Reading an antibody interface on a gamma-glutamylcyclotransferase family protein

The starting design is an antibody Fv whose heavy chain (HC) and light chain (LC) sit over a loop and neighboring strands of the target, a gamma-glutamylcyclotransferase family protein from Bacillaceae. All structures and binding effects here are computed estimates, untested by experiment.

Target: MHKVFVYGTLRKGGTNEHYLKGASCISNQCWTFGELHDTGFGYPAIKQHPSFKVFGEIYEIDDEQLKLVDELEDYEEGRENNLYDRIKMTVYTNEGEEEVFVYLGRNQLFEKSCLVESGDWLKYLLGE

Starting design: VH: QVQLVQSGAEVKKPGASVKVSCKASGYTFTSSYIHWVRQAPGQGLEYMGWINRETGYANYAQKFQGRVTMTRDTSISTVYMEVRRLRSDDTAVYYCATGFLGLDVWGQGTLVTVSS VL: DIVMTQSPSSLSASVGDRVTITCRASQNVRRKLHWYQHEPGKAPKLLIYAADNLEGGVTSRFSGSGSGTDFTLTISTLQPEDFATYYCLQTNYDSLTFGGGTKVDIK

This is the structural model for those sequences.
Amino acid sequence: MHKVFVYGTLRKGGTNEHYLKGASCISNQCWTFGELHDTGFGYPAIKQHPSFKVFGEIYEIDDEQLKLVDELEDYEEGRENNLYDRIKMTVYTNEGEEEVFVYLGRNQLFEKSCLVESGDWLKYLLGE
Amino acid sequence: QVQLVQSGAEVKKPGASVKVSCKASGYTFTSSYIHWVRQAPGQGLEYMGWINRETGYANYAQKFQGRVTMTRDTSISTVYMEVRRLRSDDTAVYYCATGFLGLDVWGQGTLVTVSS
Amino acid sequence: DIVMTQSPSSLSASVGDRVTITCRASQNVRRKLHWYQHEPGKAPKLLIYAADNLEGGVTSRFSGSGSGTDFTLTISTLQPEDFATYYCLQTNYDSLTFGGGTKVDIK
């Protein structure tokens, strides 16, 4: 079982939420440091930054679901041209800290991106 | 409570390199971002850059691009800041710092003296 | 890079005075502006974070205000322990930037 932080299309209410069907939600109100960017391709990415927050959710998923999520995020271990890197990072919840997988955007995703100041993808899509 | 403990003072010749360590200790509630700041004698605070100790990714202020390298060793909760091709004007106290809302935890400082 | 301009660069004041220090950013830094107190031989001390939030354990004589490009640190009633150098720091951009500092000396 793996814990994954989701902050974009995989969130509850997002276009890809079905990838997490049947998974336990560990937290639905959590955050990590970073800038949330609208990539311009219809999905967000986190750019590392010490002063901004990205809000999201933590799910516990099995190896099969992790493989499907990796495919969605265009991540393959050891590959040079991934869109995202999967790495373990600290995510903060109301109950403390969790070390979980986070998909971080690579540089090409930020070339024409814009900052989502709220750090909340679903609120951003609603115009909030 | 988080503490940042830095390596001791160093004396270096121009052209050499220096590597200052910063070890995080204490409790679990800490930012993963460690910042480096220096102050030369008679000068103000100068921001150098940050490293995310969980990912190893670093960002450097423009002045230090190409001369400064930040690395980490997660097994001992330590980050390193290295300045290469030292000049006399690199003489300064070097600080590491961290915090969630601002830099509220600082190391004790490391004096680096560059003298011919 | 973002330039942070502090004014004045130095000032002389008496115990009991109200002291005002300004910081101007060359670009919008939102509210990601923080104030530090620095004494020689000690690490800098955070006073105010995110423009106007008082750091825990800091006396309420310190206050901050502003947003965007113009920010102010105020010491309402100067005390002997407040003679130090004060710095603003912006954290809005990839490269963080300190202001040039304001030295507060006894008159």
């Amino acid at each position: 079982m793996h814990k994954v932080f989701v902050y974009g299309t995989l969130r509850k209410g997002g276009t890809n939420e079905h990838y997490l069907k049947g998974a336990s939600c560990i937290s639905n109100q959590c955050w990590t440091f970073g800038e949330l960017h609208d990539t311009g391709f219809g999905y967000p990415a986190i750019k590392q930054h010490p002063s901004f927050k990205v809000f999201g959710e933590i799910y516990e998923i099995d190896d099969e679901q992790l493989k499907l999520v990796d495919e969605l995020e265009d991540y393959e271990e050891g590959r040079e041209n991934n869109l995202y890197d999967r790495i373990k990072m600290t995510v903060y919840t109301n109950e403390g800290e969790e070390e979980v997988f986070v998909y971080l955007g690579r540089n090409q995703l930020f070339e024409k991106s814009c900052l989502v100041e709220s750090g909340d993808w679903l609120k951003y899509l609603l115009g909030e | 409570q988080v503490q940042l403990v830095q390596s001791g003072a160093e004396v270096k010749k121009p052209g050499a390199s220096v590597k200052v360590s910063c070890k995080a200790s204490g409790y679990t509630f800490t930012s993963s971002y460690i910042h480096w700041v220096r102050q030369a004698p008679g000068q103000g605070l100068e921001y150098m850059g940050w490293i995310n100790r969980e990912t190893g990714y670093a960002n450097y202020a423009q002045k230090f691009q190409g001369r400064v390298t930040m690395t980490r060793d997660t097994s001992i909760s330590t980050v390193y800041m290295e300045v290469r091709r030292l000049r006399s004007d690199d003489t300064a106290v070097y600080y590491c710092a961290t915090g969630f809302l601002g830099l509220d935890v600082w190391g004790q400082g490391t004096l680096v003296t560059v003298s011919s | 890079d973002i330039v942070m301009t502090q004014s004045p660069s130095s000032l002389s004041a008496s115990v009991g005075d109200r002291v005002t220090i300004t910081c101007r950013a060359s670009q919008n830094v939102r509210r990601k502006l923080h104030w530090y107190q620095h004494e020689p031989g000690k690490a800098p001390k955070l006073l105010i974070y995110a423009a106007d939030n008082l750091e825990g354990g800091v006396t309420s004589r310190f206050s901050g205000s502003g947003s965007g490009t113009d920010f102010t640190l105020t010491i309402s009633t100067l005390q002997p322990e407040d003679f130090a150098t004060y710095y603003c720091l912006q954290t809005n951009y990839d490269s963080l930037t300190f202001g040039g500092g304001t030295k507060v000396d006894i008159k």

Numbering runs sequentially along each chain, and binder residues carry HC or LC. HC Y33, H35 and W50 gather around target P50, while the LC hydrogen-bonds to target H49 and S51 in the same loop. Each variant is compared with the parent, the best design so far.

HC E54 packs against target M89 and T90 and hydrogen-bonds to T90. LC K32 bonds to the target S51 backbone and touches F52, while LC N92 grazes target E35, H49 and F52. Is combining E to I at HC position 54, K to F at LC position 32 and N to F at LC position 92 a downgrade? Yes, a large predicted downgrade, with no reliable pose. Replacing three polar side chains with hydrophobic ones may cost needed hydrogen bonds.

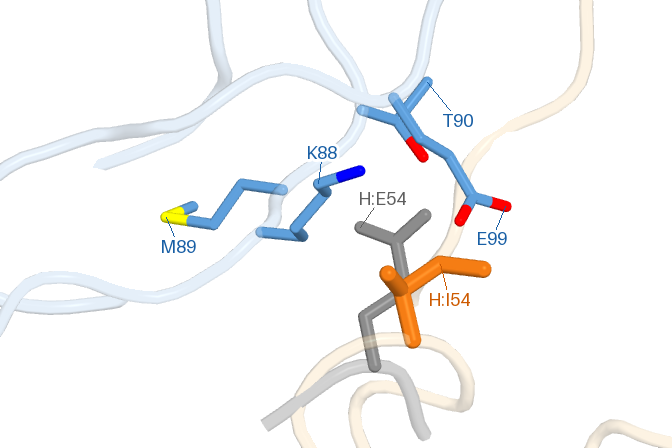
E to I at HC position 54 near target M89 and T90, with the old side chain gray, the new one orange and target residues blue. These views use one predicted model apiece and draw its polar contacts as dashes; a bond that most other predictions lack is treated as absent in the text.

HC T28 grazes target E97, and LC T91 bonds to target S51 through both backbone and side chain. Would T to R at HC position 28 with T to A at LC position 91 tighten or loosen the grip? Tighten it, the prediction says, and this becomes the parent. The arginine only grazes E97, the alanine keeps just the backbone bond, and HC F29 leaves target Y92. These contacts do not explain the gain.

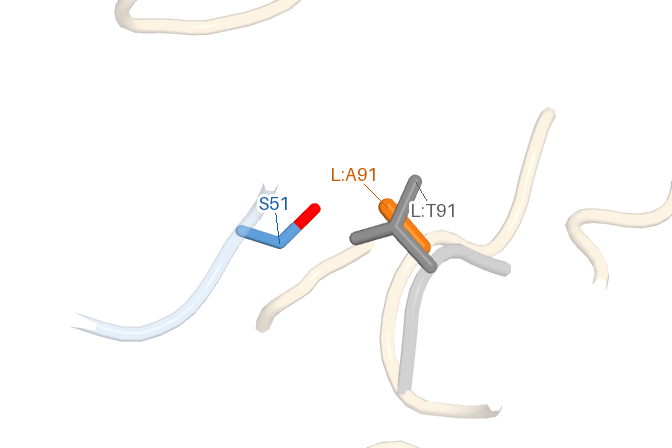
T to A at LC position 91 beside target S51.

HC W50 rests on target Q48 and P50, and HC F100 on target F33 and Y92. LC D94 forms a salt bridge with target K47 but lies near the like-charged E35. Should we worry about W to M at HC position 50, F to V at HC position 100 and D to W at LC position 94? Yes, binding is predicted to worsen greatly, and no dependable pose emerges. Two aromatic surfaces and a charge pair vanish together, so any could be responsible.

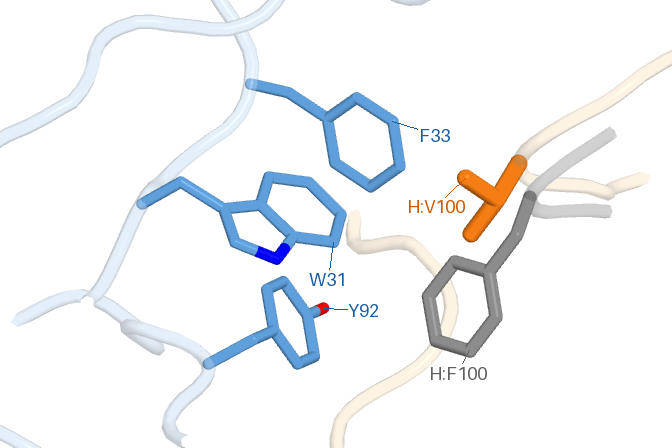
F to V at HC position 100, laid onto the parent's pose, with target W31, F33 and Y92.

HC Y57 leans on target Q48. Does Y to T at HC position 57 make the design bind less well? No, about as well in the model, and the parent stays. Threonine still touches Q48 and adds a hydrogen bond, perhaps offsetting the lost ring.

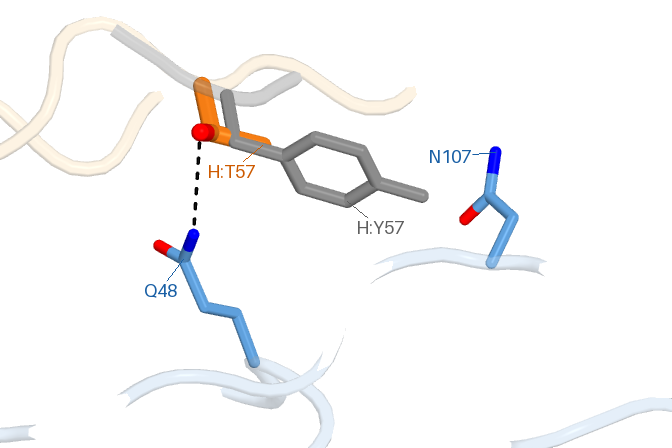
Y to T at HC position 57 with target Q48 and N107.

HC R28 brushes target E97, and HC F100 lies against target F33 and Y92. Is R to T at HC position 28 with F to P at HC position 100 an improvement? No, it is predicted to be on par, so neither edit is kept. Threonine also brushes E97, proline hardly reaches F33, and HC F29 loses its packing against E97. Apparently neither the arginine nor the HC F100 ring is essential.

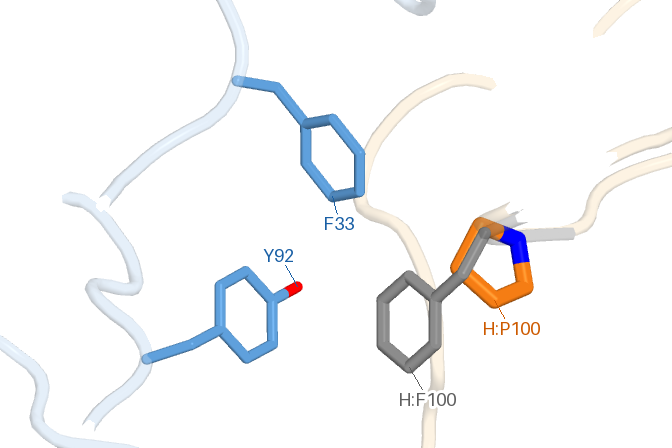
F to P at HC position 100 near target F33 and Y92.

With HC F100 still against target F33 and Y92, is F to L at HC position 100 a downgrade? No, essentially a lateral move in the model, and the parent stands. Leucine reaches both rings. Tolerance here suggests that the earlier valine variant suffered more from its other edits, though valine is untested alone.

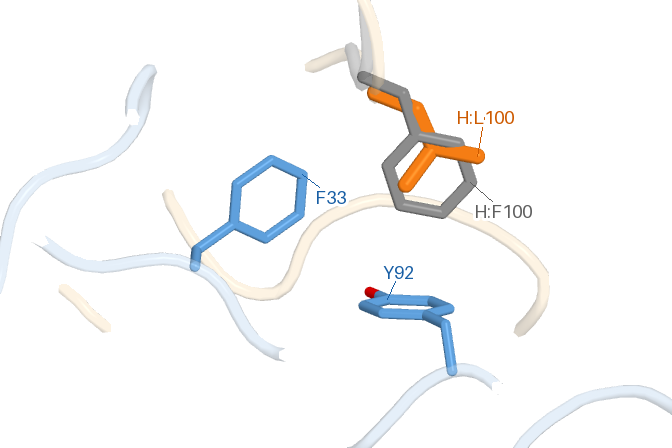
F to L at HC position 100 with target F33 and Y92.

HC Y33 packs against target F33, H49 and P50 and bonds to the H49 backbone, while LC D94 pairs with target K47. Would Y to P at HC position 33 with D to L at LC position 94 tighten or loosen the grip? Loosen it greatly, by prediction, leaving no trustworthy pose. Proline lacks tyrosine's reach and hydroxyl, and leucine cannot form a salt bridge, so both may contribute.

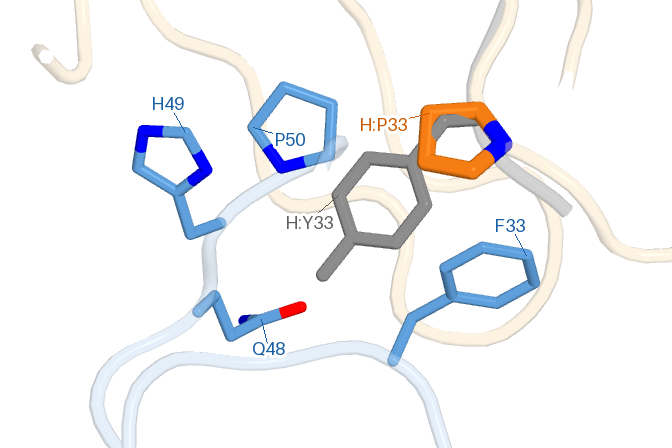
Y to P at HC position 33 with target F33, Q48, H49 and P50.

HC E54 bonds to the backbone and side chain of target T90 and touches M89, while LC K32 contacts target S51 and F52. Might E to R at HC position 54 with K to W at LC position 32 wreck binding? Yes, it is predicted to be far worse. Arginine gains a salt bridge to target E99 but loses the T90 backbone bond and M89 packing. Tryptophan keeps only F52, and LC R30 stops packing against target E117. The new charge pair seemingly cannot repay these losses.

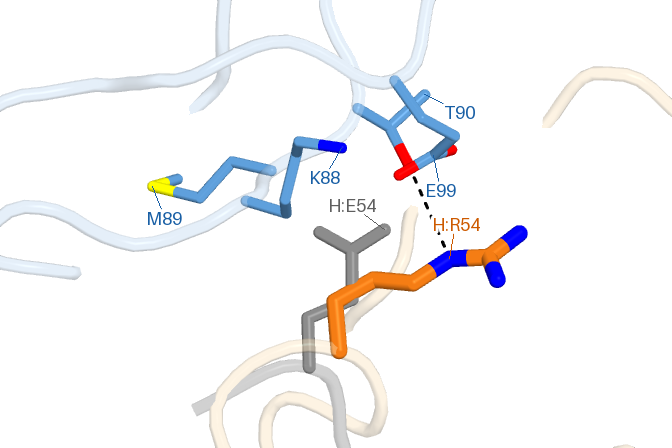
E to R at HC position 54 with target M89, T90 and E99.

HC F29 touches target G96 and E97, bonding to E97 through its backbone, while HC Y33 and W50 flank target P50. Does a variant with F to L at HC position 29, Y to R at HC position 33 and W to H at HC position 50 bind less well? Yes, far less well by prediction, with no credible pose. Proline packs well against aromatic faces, so losing both large rings around P50 is a plausible cause.

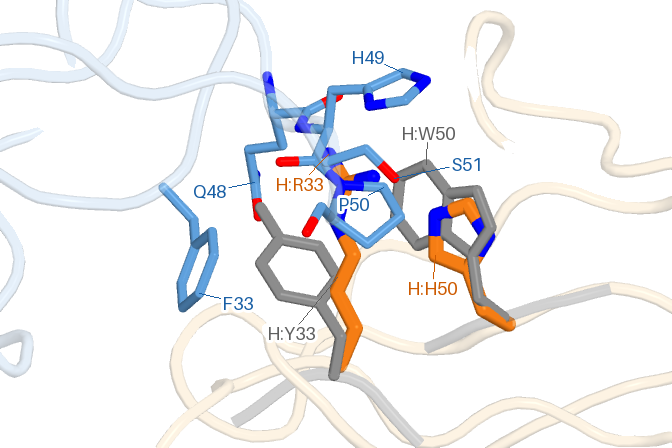
Y to R at HC position 33 and W to H at HC position 50, laid onto the parent's pose, with target F33, Q48, H49 and P50.

HC Y33 spans target F33, H49 and P50, whereas LC N92 only skims target H49 and F52. Is Y to D at HC position 33 with N to S at LC position 92 an improvement? No, it is a large predicted step backward, and the pose is uncertain. A short, charged aspartate probably suits this ring-lined patch poorly, though the serine may share the blame.

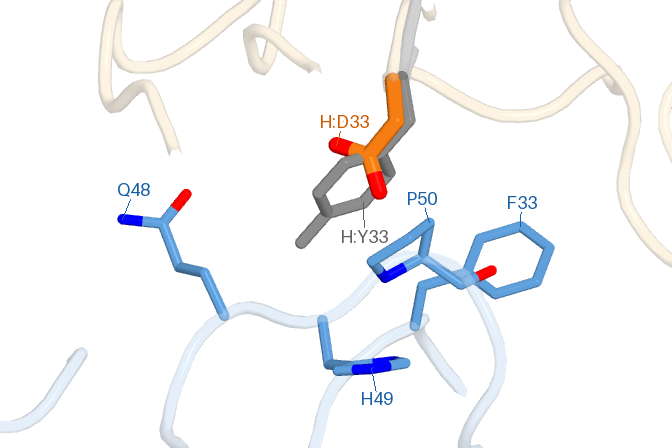
Y to D at HC position 33, laid onto the parent's pose, with target F33, H49 and P50.

HC E54 engages target M89 and T90. HC T55 bonds to target Q48 and packs against it, I87 and M89, while LC Y93 bonds to target H49 through its backbone. Is combining E to Q at HC position 54, T to S at HC position 55 and Y to A at LC position 93 a downgrade? No, a predicted upgrade, and all three carry forward. Glutamine keeps both T90 bonds, serine keeps the Q48 bond with less packing, and alanine keeps the backbone bond. LC N92 gains a backbone bond to H49, while HC F29 loses packing against target E97. Removing a negative charge near target E99 may help, but no edit is isolated.

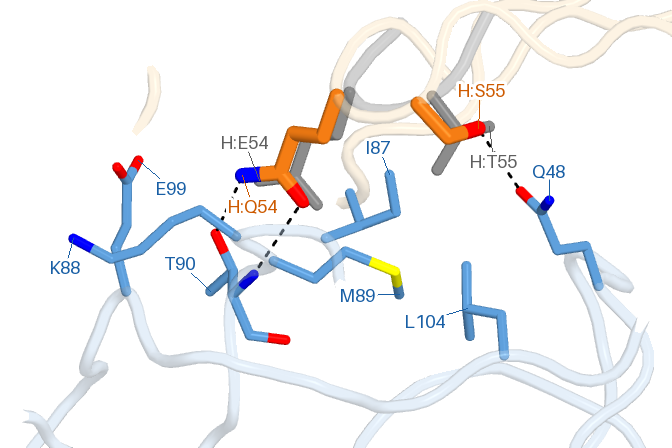
E to Q at HC position 54 and T to S at HC position 55 with target Q48, I87, M89, T90 and E99.

LC K32 touches target S51 and F52 and bonds to the S51 backbone. Would K to W at LC position 32 alone tighten or loosen the grip? Neither, the model suggests, so lysine stays. Tryptophan contacts only F52, and LC R30 loses its salt bridge to target E117. Aromatic packing may compensate. This points to HC R54 as the earlier pair's problem, although the parents differ.

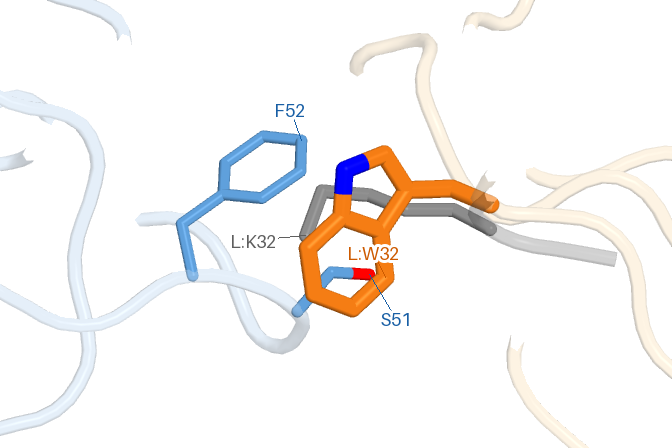
K to W at LC position 32 with target S51 and F52.

HC S31 rests against target F33. Should we worry about S to I at HC position 31? No, it is predicted to enhance binding and becomes the parent. Isoleucine only grazes target Y92, but HC T30 gains a backbone bond to target T90 as HC F29 loses its bond to target E97. The benefit may come from a small shift of this HC loop.

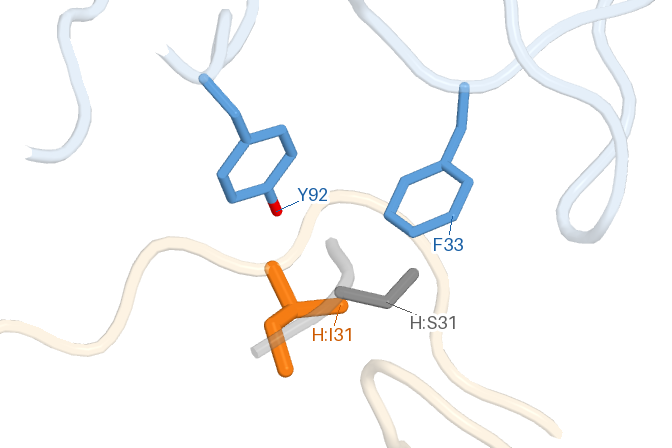
S to I at HC position 31 with target F33 and Y92.

LC A91 bonds to target S51 through its backbone. Does A to P at LC position 91 make the design bind less well? Yes, less well in the model, so alanine stays. The bond survives, but LC R30 loses its packing against target F52. Proline's rigid ring may disturb the neighboring loops.

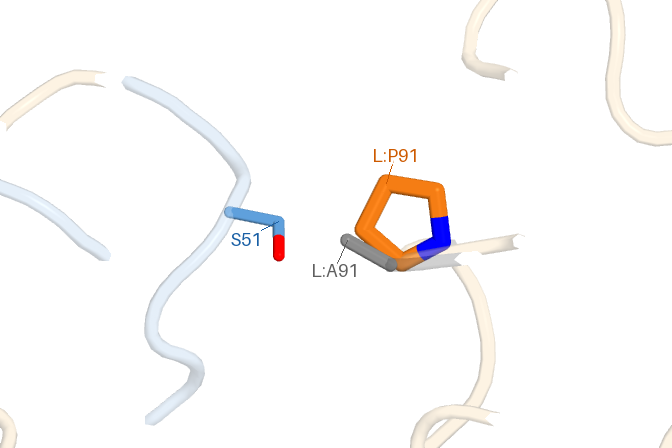
A to P at LC position 91 beside target S51.

The best design carries HC R28, I31, Q54 and S55 with LC A91 and A93. It has a confidently modeled interface and is predicted to bind far better than the start.

Final design: VH: QVQLVQSGAEVKKPGASVKVSCKASGYRFTISYIHWVRQAPGQGLEYMGWINRQSGYANYAQKFQGRVTMTRDTSISTVYMEVRRLRSDDTAVYYCATGFLGLDVWGQGTLVTVSS VL: DIVMTQSPSSLSASVGDRVTITCRASQNVRRKLHWYQHEPGKAPKLLIYAADNLEGGVTSRFSGSGSGTDFTLTISTLQPEDFATYYCLQANADSLTFGGGTKVDIK

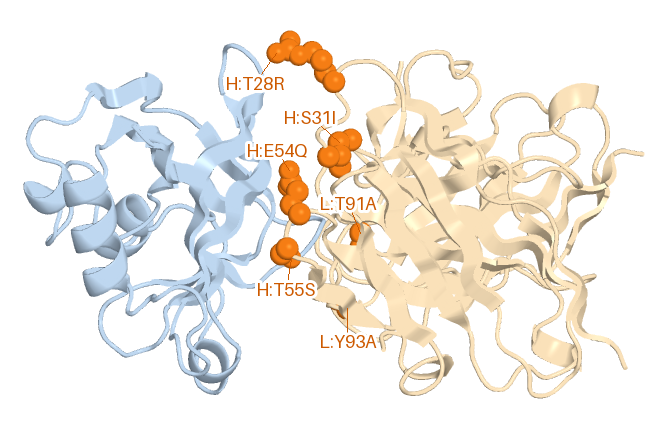
The final complex, with the target pale blue, the binder pale orange and side chains that differ from the start as orange spheres.

The predictions favor large aromatics at HC positions 33 and 50 around target Q48, H49 and P50, and an acidic LC D94 facing target K47. Every variant replacing these fares far worse, though always alongside other edits. They also favor neutral, polar HC Q54 and S55 bonding to target T90 and Q48, isoleucine at HC position 31, and alanines at LC positions 91 and 93, where the backbone does the bonding. HC positions 57 and 100 and LC position 32 allow some latitude. Avoid proline at LC position 91, and be wary of isoleucine or arginine at HC position 54 and of stripping the aromatic cover from target P50.